# Learning What a Small Binder Needs, One Design at a Time

The target is an Hsp20/alpha crystallin family domain-containing protein from Rhabditida, and the sequence shown may be one domain of it.

Target sequence: MSAIPVDHDGGQWDWPLQHNDGVVNVTNTKEKFEVGLDVQFFTPNEIEVKVAGNDLLINCRHESRADQHGTVTREVHRAYKLPPDVDAASLKSHLSSRGVLTITAQKK

Starting binder sequence: GRKYEREFEKGGNVVVVKVVQEKNGVKLTLELKGEEEKYFWRLTRENIPKRRARRIARRFLRRLVKEGILDEEDFKELLSIFYFQ

Predicted starting complex, target first:
């Protein structure tokens, strides 16, 4: 049994304006609100999700780390308007193993 | 070390390229900020050769041209930060 090569995409590109501004999925119905964000470079401890007024704020920052190009630090901030019918007290967040942050909330 | 910075504002976007000379290379900072703080992105790389910093910055700026945030003149002006010395 021979080893299977591990494939990868080659050079990594840190583009903050990915397709759809990094938004993977948005659901806003009478029953629930959900948004998915691509935050693949960050661990849970490096991601802050909070609400300020009617804004959902996502702040990501990591400490210096080494890669093939030298020492790197990244910082990403996003702000989204919460729909007025969202129950902000019900907000929850989850980071998947694929680096997608899903933020969900119930409706009022 | 010696610090160089270019800042560009167009269409509600702010683009910053900053280079700081270090003992064994440069520190490169790239930023993109959208209007009304809808988004902010910053990448900092330290201890890299100037040629590598220029290449990284060129890719970033070329992408901004592709996205319509910059035109070719903006690209040239921002990349000129690497003409020091």
């Amino acid at each position: 049994m021979s080893a299977i090569p591990v494939d990868h995409d080659g050079g990594q590109w840190d583009w903050p304006l990915q397709h759809n501004d990094g938004v993977v999925n948005v659901t806003n119905t009478k029953e629930k609100f959900e948004v998915g964000l691509d935050v693949q470079f960050f661990t849970p401890n490096e991601i802050e999700v909070k609400v300020a007024g009617n804004d959902l704020l996502i702040n990501c920052r990591h400490e210096s780390r080494a890669d093939q190009h030298g020492t790197v630090t990244r910082e990403v901030h996003r702000a989204y308007k919460l729909p007025p019918d969202v129950d902000a007290a019900s907000l929850k967040s989850h980071l998947s193993s694929r680096g997608v942050l899903t933020i969900t909330a119930q409706k009022k | 070390g010696r610090k160089y910075e270019r800042e560009f504002e167009k269409g509600g976007n702010v683009v910053v390229v900053k280079v700081v000379q270090e003992k064994n290379g440069v520190k490169l900072t790239l930023e993109l900020k959208g209007e009304e703080e809808k988004y902010f992105w910053r990448l900092t790389r330290e201890n890299i050769p100037k040629r590598r910093a220029r290449r990284i910055a060129r890719r970033f700026l070329r992408r901004l041209v592709k996205e319509g945030i910059l035109d070719e003149e903006d690209f040239k002006e921002l990349l000129s930060i690497f003409y020091f010395q």

Every structure and every change in binding described here comes from a computational model scoring predicted interfaces, not from measurement, so whether any design really binds is unknown.

## 1. Substitutions at 42, 46, 63 and 67

The first design changes the starting binder at four places: R to Y at position 42 and E to I at position 46, both in strand 4, and R to Y at position 63 and E to L at position 67, both in helix 1. Here's what the set does to this binder: it is predicted to lower affinity by a large margin. The starting design stays the best so far.

R42 forms a salt bridge with the target's E75. Y42 keeps the backbone hydrogen bond there and touches E75, but the salt bridge is gone. I46 loses its side-chain contact with the target's T71. In the helix, Y63 still touches W15 and adds a hydrogen bond to the backbone of L17, while L67 only grazes L17. Losing the positive charge opposite E75 may be part of the cost.

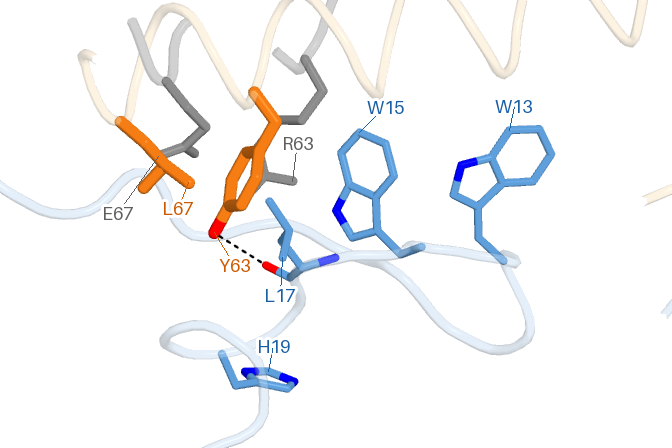
R to Y at position 63 and E to L at position 67, near the target's W15 and L17, with the old side chains gray, the new ones orange and the target's residues blue. Each close-up shows one of several predicted models, with close polar atoms joined by dashes; the description keeps to bonds found in a majority of the models.

## 2. Substitutions at 39, 41, 42 and 60

This design returns to the starting binder and makes Y to F at position 39, W to E at position 41 and R to I at position 42 in strand 4, plus F to L at position 60 in helix 1. Predicted affinity class for the set: compromised, and heavily. The starting design remains the best so far.

Before the change, Y39 lies against the target's R78, W41 against D14 and P16, and F60 against W15, while R42 pairs with E75. Afterwards the model finds no reliable placement for the binder, so there are no new contacts to compare. One plausible factor is E41, a smaller, charged side chain replacing a broad aromatic one.

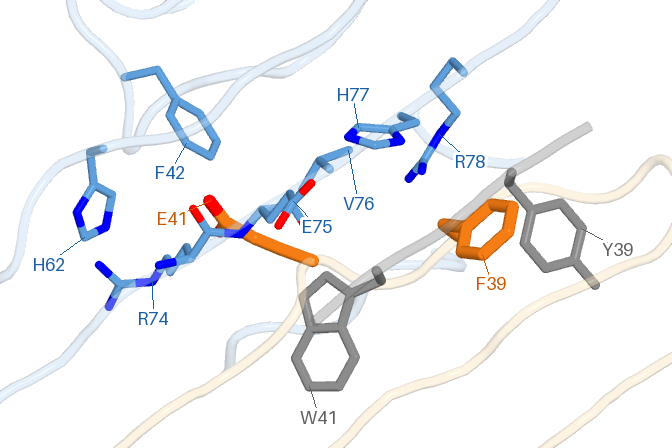
W to E at position 41 and Y to F at position 39, laid onto the earlier design's pose near the target's E75, V76 and R78.

## 3. Substitutions at 37, 42, 46 and 63

Again from the starting binder, this design makes E to D at position 37 in a loop, R to H at position 42 and E to V at position 46 in strand 4, and R to Q at position 63 in helix 1. If the set goes ahead, the best design so far is predicted to be the better binder of the target, so it is kept.

Three positions hardly change: D37 still grazes the target's A79, V46 still touches T71, and Q63 still touches W15. H42 keeps its backbone hydrogen bond and contact with E75 but loses the salt bridge. Histidine is mostly uncharged at neutral pH, which may explain the loss.

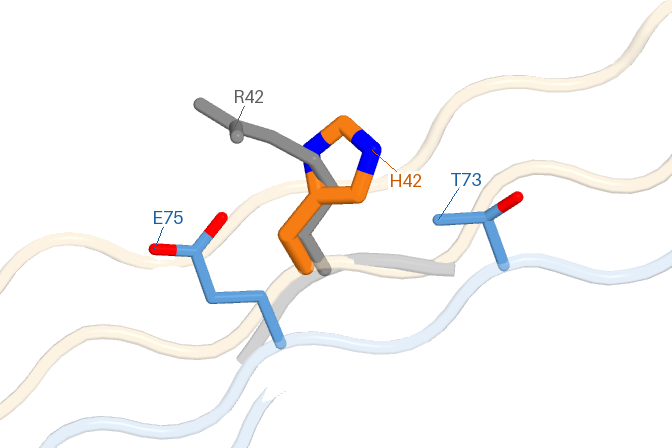
R to H at position 42, beside the target's T73 and E75.

## 4. Substitutions at 32, 37, 43 and 69

The starting binder now receives L to V at position 32 in strand 3, E to N at position 37 in a loop, L to I at position 43 in strand 4 and I to D at position 69 in a loop. The set appears to have no effect on predicted binding to the target, and the starting design is still carried forward.

V32 keeps the target's L17 and adds P16. I43 sits firmly against V72 and R74, where L43 made only light contact. N37 and D69 graze A79 and L17, as their predecessors did. Valine and isoleucine are greasy like the leucines they replace, which may be why little changes.

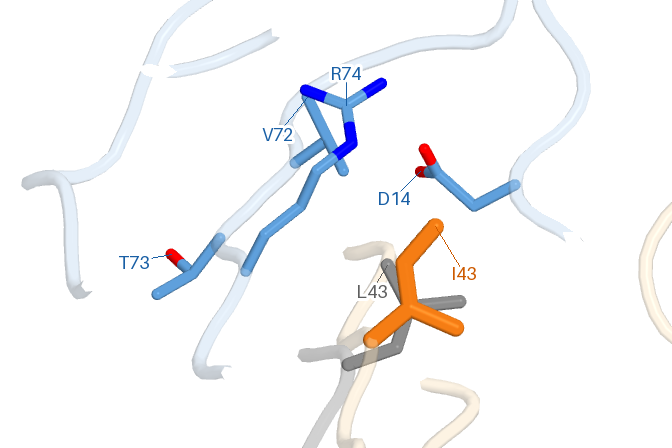
L to I at position 43, near the target's D14, V72, T73 and R74.

## 5. Substitutions at 38, 41, 44 and 64

This design makes K to R at position 38, W to Y at position 41 and T to I at position 44 in strand 4, with L to A at position 64 in helix 1. Here's what the set does to this binder: it is predicted to raise affinity. It becomes the best design so far, and later designs build on it.

R38 gains a salt bridge with the target's D55 and a side-chain hydrogen bond to the backbone of A79, despite sitting near the like-charged K81. Y41 keeps D14 and P16 and adds a hydrogen bond to D14's backbone. I44 keeps its backbone bond to T73, and the small A64 still touches W15. Elsewhere, L32 and I69 reach W15, while R59 leaves W13. The new polar contacts may help, but the four substitutions came together and none can be credited alone.

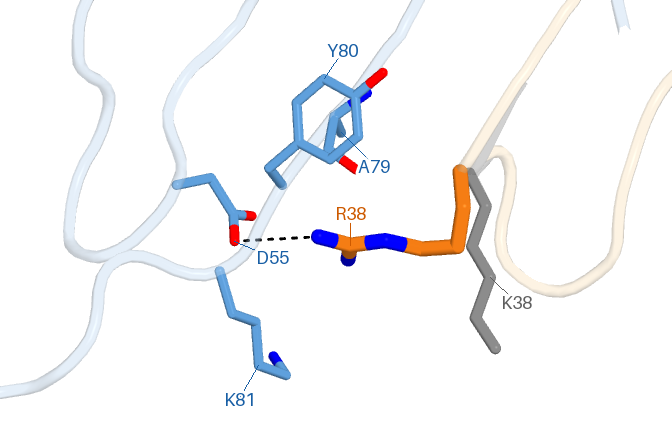
K to R at position 38, near the target's D55, A79 and K81.

## 6. Substitutions at 38, 39, 41 and 45

The new best receives four substitutions in strand 4: R to G at position 38, Y to F at position 39, Y to W at position 41 and R to Y at position 45. Predicted affinity class for the set: unaltered. The best design so far stays in place.

G38 keeps only its backbone bond to the target's A79. F39 touches R78 instead of L17. W41 loses the hydrogen bond to D14 but adds contact with V76. Y45 exchanges a salt bridge with D67 for a hydrogen bond, and spreads over D67, H69, G70 and V72. That broad aromatic contact may offset what is lost elsewhere.

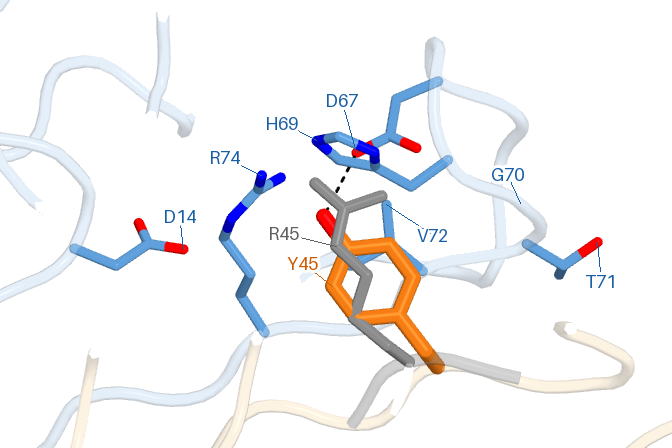
R to Y at position 45, near the target's D67, H69, G70 and V72.

## 7. Substitutions at 38, 39, 48 and 63

From the same best design, this one makes R to Y at position 38, Y to Q at position 39 and I to H at position 48 in strand 4, and R to M at position 63 in helix 1. If the set goes ahead, the best design so far is predicted to be the better binder by a wide margin, and it is retained.

The model cannot place this binder with confidence. What is at stake is clear from the earlier pose: R38 bridges to the target's D55, Y39 lies against L17, I48 grazes H69 and G70, and R63 touches W15. Q39 puts a polar side chain where an aromatic one met greasy L17, a plausible weakness.

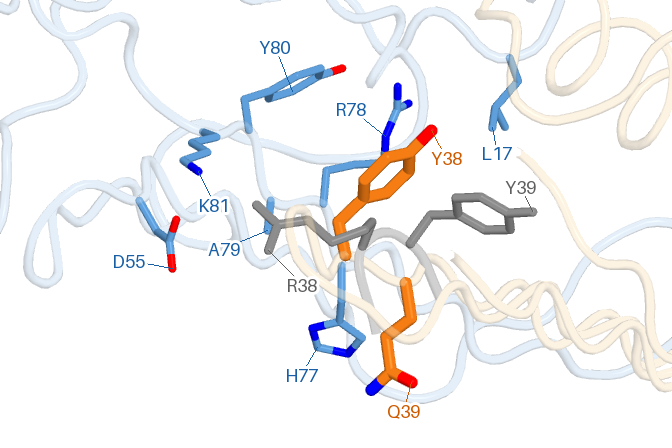
R to Y at position 38 and Y to Q at position 39, near the target's L17, D55, R78 and A79.

## 8. Substitutions at 39, 41, 43 and 60

This design gives the best so far Y to F at position 39, Y to Q at position 41 and L to H at position 43 in strand 4, and F to R at position 60 in helix 1. The set appears to impair predicted binding to the target severely, so nothing is carried forward.

Once more there is no trustworthy pose. Previously Y41 touches the target's D14 and P16, L43 makes light contact around V72 to R74, and F60 lies against W15. Q41 and R60 both give up an aromatic ring, which may contribute.

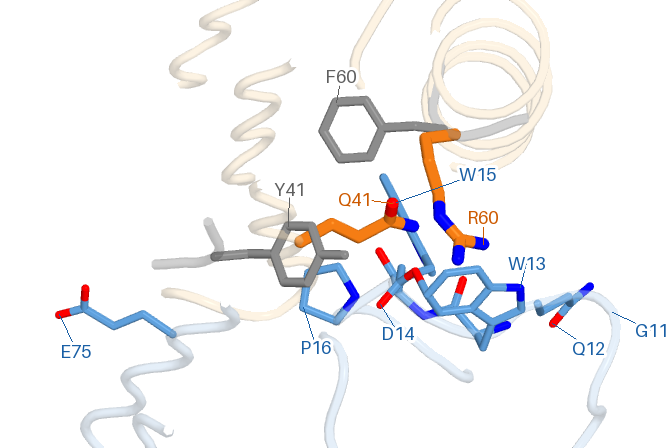
Y to Q at position 41 and F to R at position 60, laid onto the earlier design's pose near the target's D14, W15 and P16.

## 9. Substitutions at 34, 39, 59 and 63

Here the best design so far receives G to L at position 34 in strand 3, Y to F at position 39 in strand 4, and R to K at position 59 and R to M at position 63 in helix 1. Here's what the set does to this binder: it is predicted to raise affinity. It becomes the new best and the basis for what follows.

F39 now reaches the target's P16, L17, V76 and R78, where Y39 met only L17. K59 gains W13, M63 keeps W15, and L34 grazes L17. Elsewhere, L43 settles on V72 and R74 and R45 adds a salt bridge with D14, while L32 leaves L17. Phenylalanine, lacking tyrosine's hydroxyl, may suit this greasy patch, though the credit belongs to the set.

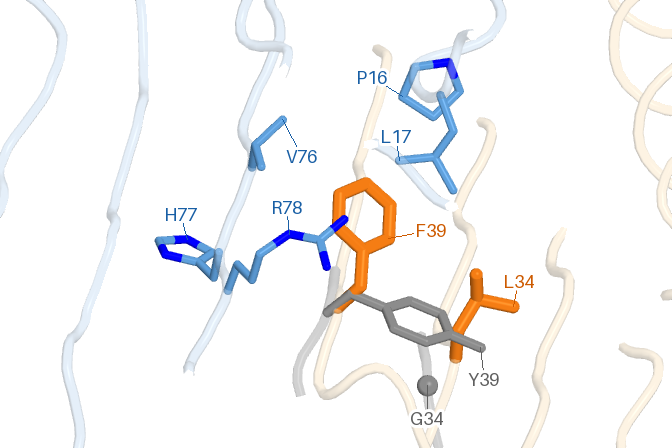
Y to F at position 39 and G to L at position 34, near the target's P16, L17, V76 and R78.

## 10. Substitutions at 32, 43, 59 and 67

The new best is altered by L to S at position 32 in strand 3, L to I at position 43 in strand 4, and K to A at position 59 and E to D at position 67 in helix 1. Predicted affinity class for the set: compromised. The best design so far is unchanged.

S32 and D67 lose their contact with the target's W15, and A59 loses W13; each now only grazes its surroundings. I43 keeps V72 and R74, exchanging D14 for P16. F39 also lets go of P16 and V76. Three shortened side chains probably cover the tryptophans less well.

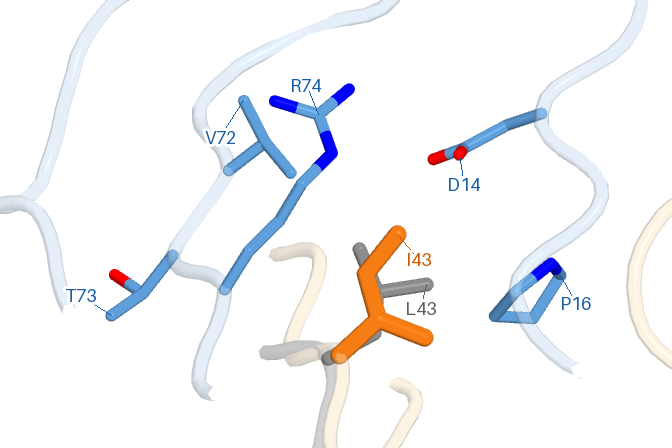
L to I at position 43, near the target's D14, P16, V72 and R74.

## 11. Substitutions at 39, 41, 52 and 56

This design makes F to K at position 39 and Y to F at position 41 in strand 4, and R to Y at position 52 and I to A at position 56 in helix 1. If the set goes ahead, the best design so far is predicted to be the better binder of the target, and it stays.

The whole binder shifts. K39 forms a salt bridge with the target's D21 but leaves P16, L17 and V76. F41 loses the hydrogen bond to D14's backbone, Y52 loses the one to H69's, and A56 no longer reaches D14. The new charge pair probably does not repay the greasy contact lost at position 39.

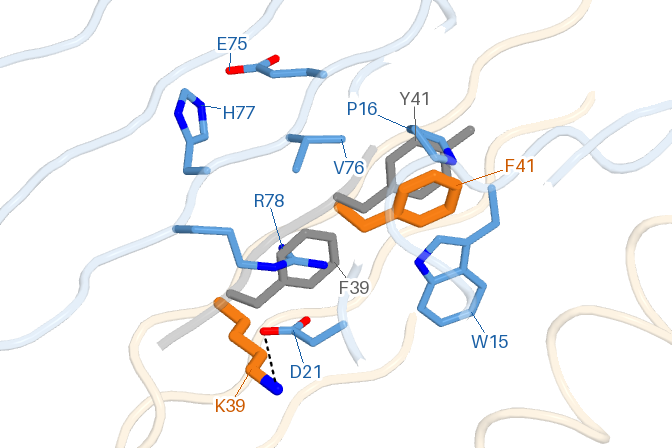
Y to F at position 41 and F to K at position 39, near the target's W15, D21, V76 and R78.

## 12. Substitutions at 39, 41, 46 and 60

The best so far now takes F to I at position 39, Y to E at position 41 and E to R at position 46 in strand 4, and F to L at position 60 in helix 1. The set appears to impair predicted binding to the target, and it is set aside.

I39 touches only the target's R78. E41 gains a salt bridge with R78 and a hydrogen bond to L17's backbone, but loses the one to D14. R46 keeps its backbone bond to T71, and L60 still touches W15. Isoleucine, smaller than phenylalanine and not aromatic, may cover the patch around position 39 poorly.

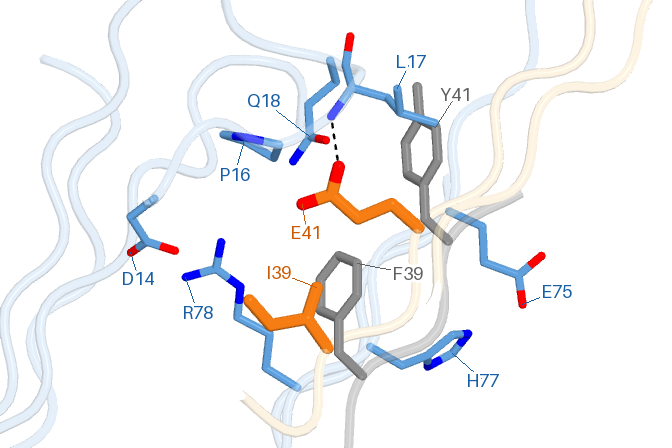
Y to E at position 41 and F to I at position 39, near the target's D14, P16, L17 and R78.

## 13. Substitutions at 42, 45, 46 and 67

This design makes R to K at position 42, R to Y at position 45 and E to S at position 46 in strand 4, and E to Y at position 67 in helix 1. Here's what the set does to this binder: it is predicted to keep affinity unchanged. The previous best is still the one carried forward.

K42 keeps the backbone bond to the target's E75 without a modelled salt bridge. Y45 again hydrogen-bonds to D67 and covers H69, G70 and V72. S46 keeps its backbone bond to T71. Y67 stays on W15 and adds a hydrogen bond to L17's backbone. Lysine preserves the positive charge near E75, which may be why this change at position 42 is tolerated.

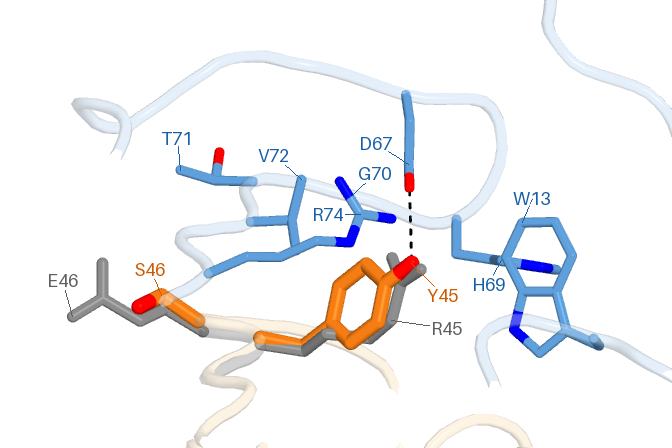
R to Y at position 45 and E to S at position 46, near the target's D67, H69, T71 and V72.

## 14. Substitutions at 40, 44, 45 and 55

Here the substitutions are F to N at position 40, I to W at position 44 and R to V at position 45 in strand 4, and R to T at position 55 in helix 1. Predicted affinity class for the set: compromised. The best design so far holds its place.

N40 keeps its backbone bond to the target's H77 but not its side-chain contact. W44 gains T73 and E75. V45 keeps V72 alone, losing H69 and the salt bridges with D14 and D67. Position 55 touches nothing either way. Valine has no charge or polar group to offer those two acids, a likely handicap.

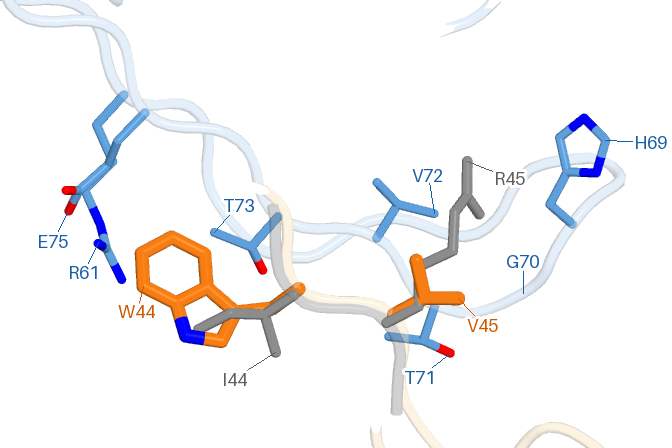
R to V at position 45 and I to W at position 44, near the target's H69, V72, T73 and E75.

## 15. Substitutions at 39, 40, 41 and 42

Four neighbors in strand 4 change in the best design so far: F to N at position 39, F to Y at position 40, Y to W at position 41 and R to Y at position 42. If the set goes ahead, the best design so far is predicted to be much the better binder, so it is kept.

N39 hydrogen-bonds to the target's D21 but keeps only R78 from its old surroundings. Y40 behaves like F40, against H77. W41 holds P16 and V76 but loses the bond to D14's backbone, and Y42 loses the salt bridge with E75. Small, polar asparagine seems a poor replacement for phenylalanine on a greasy patch.

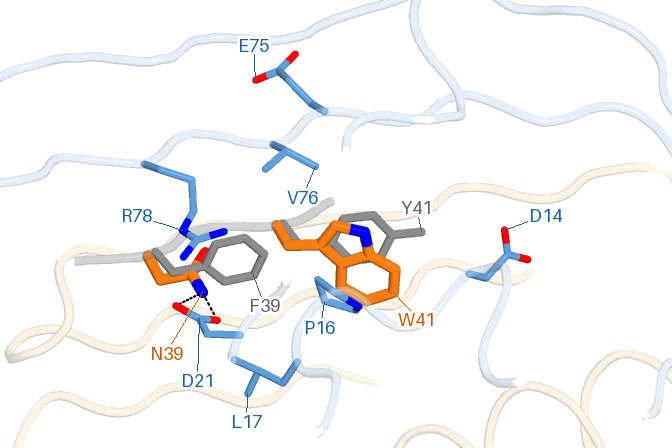
Y to W at position 41 and F to N at position 39, near the target's D14, P16, D21 and V76.

## 16. Substitutions at 37, 38, 39 and 46

This design makes E to W at position 37 in a loop, and R to I at position 38, F to M at position 39 and E to M at position 46 in strand 4. The set appears to impair predicted binding to the target badly, and the best design so far is kept.

The predicted complex is too uncertain to read. In the earlier pose, E37 touches the target's D21 despite their like charges, R38 bridges to D55, F39 covers P16, L17 and V76, and E46 has a backbone bond to T71. Methionine is greasy but not aromatic, which may matter at position 39; the contacts cannot settle it.

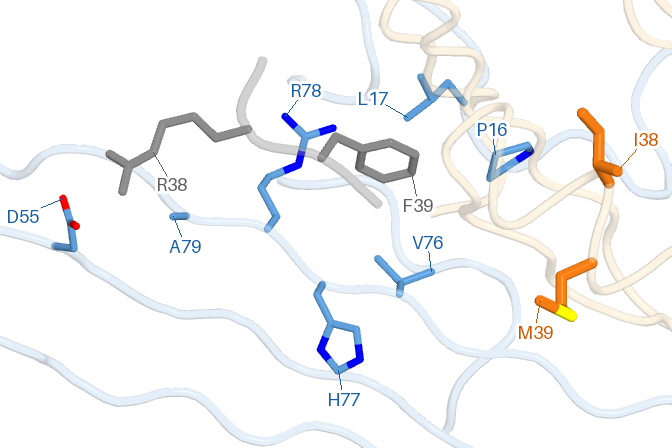
F to M at position 39 and R to I at position 38, laid onto the earlier design's pose near the target's L17, D55, V76 and A79.

## The best design overall

The best overall is the design from section 9, predicted to bind far better than the starting binder.

Final binder sequence: GRKYEREFEKGGNVVVVKVVQEKNGVKLTLELKLEEERFFYRLIRENIPKRRARRIARKFLRMAVKEGILDEEDFKELLSIFYFQ

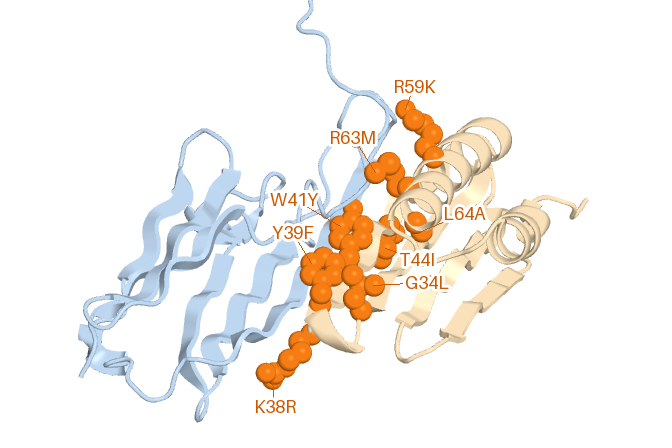
The whole final complex, with the target pale blue, the binder pale orange and the side chains that differ from the start shown as orange spheres.

## What this target wants from a binder

The predictions favor a binder strand that pairs with the target's strand from T71 to A79, its side chains matched to their neighbors. At position 39 they favor phenylalanine over P16, L17 and V76; lysine, isoleucine, asparagine, glutamine and methionine all appear in losing sets. Position 41 favors tyrosine or tryptophan, while glutamate and glutamine are best avoided.

Position 42 wants a positive charge facing E75: arginine or lysine, not tyrosine, histidine or isoleucine. Position 45 accepts arginine or tyrosine, both able to engage D67, but valine looks risky. Arginine at position 38 can pair with D55, yet glycine is tolerated in one set, so that bridge may not be essential.

The helix should cover W13 and W15. Phenylalanine at position 60 and a long side chain at position 59 look worth keeping, methionine suits position 63, and alanine is enough at position 64. In strand 3, position 32 favors a greasy residue over serine. Because substitutions arrived in groups, these remain leanings, best tested one at a time.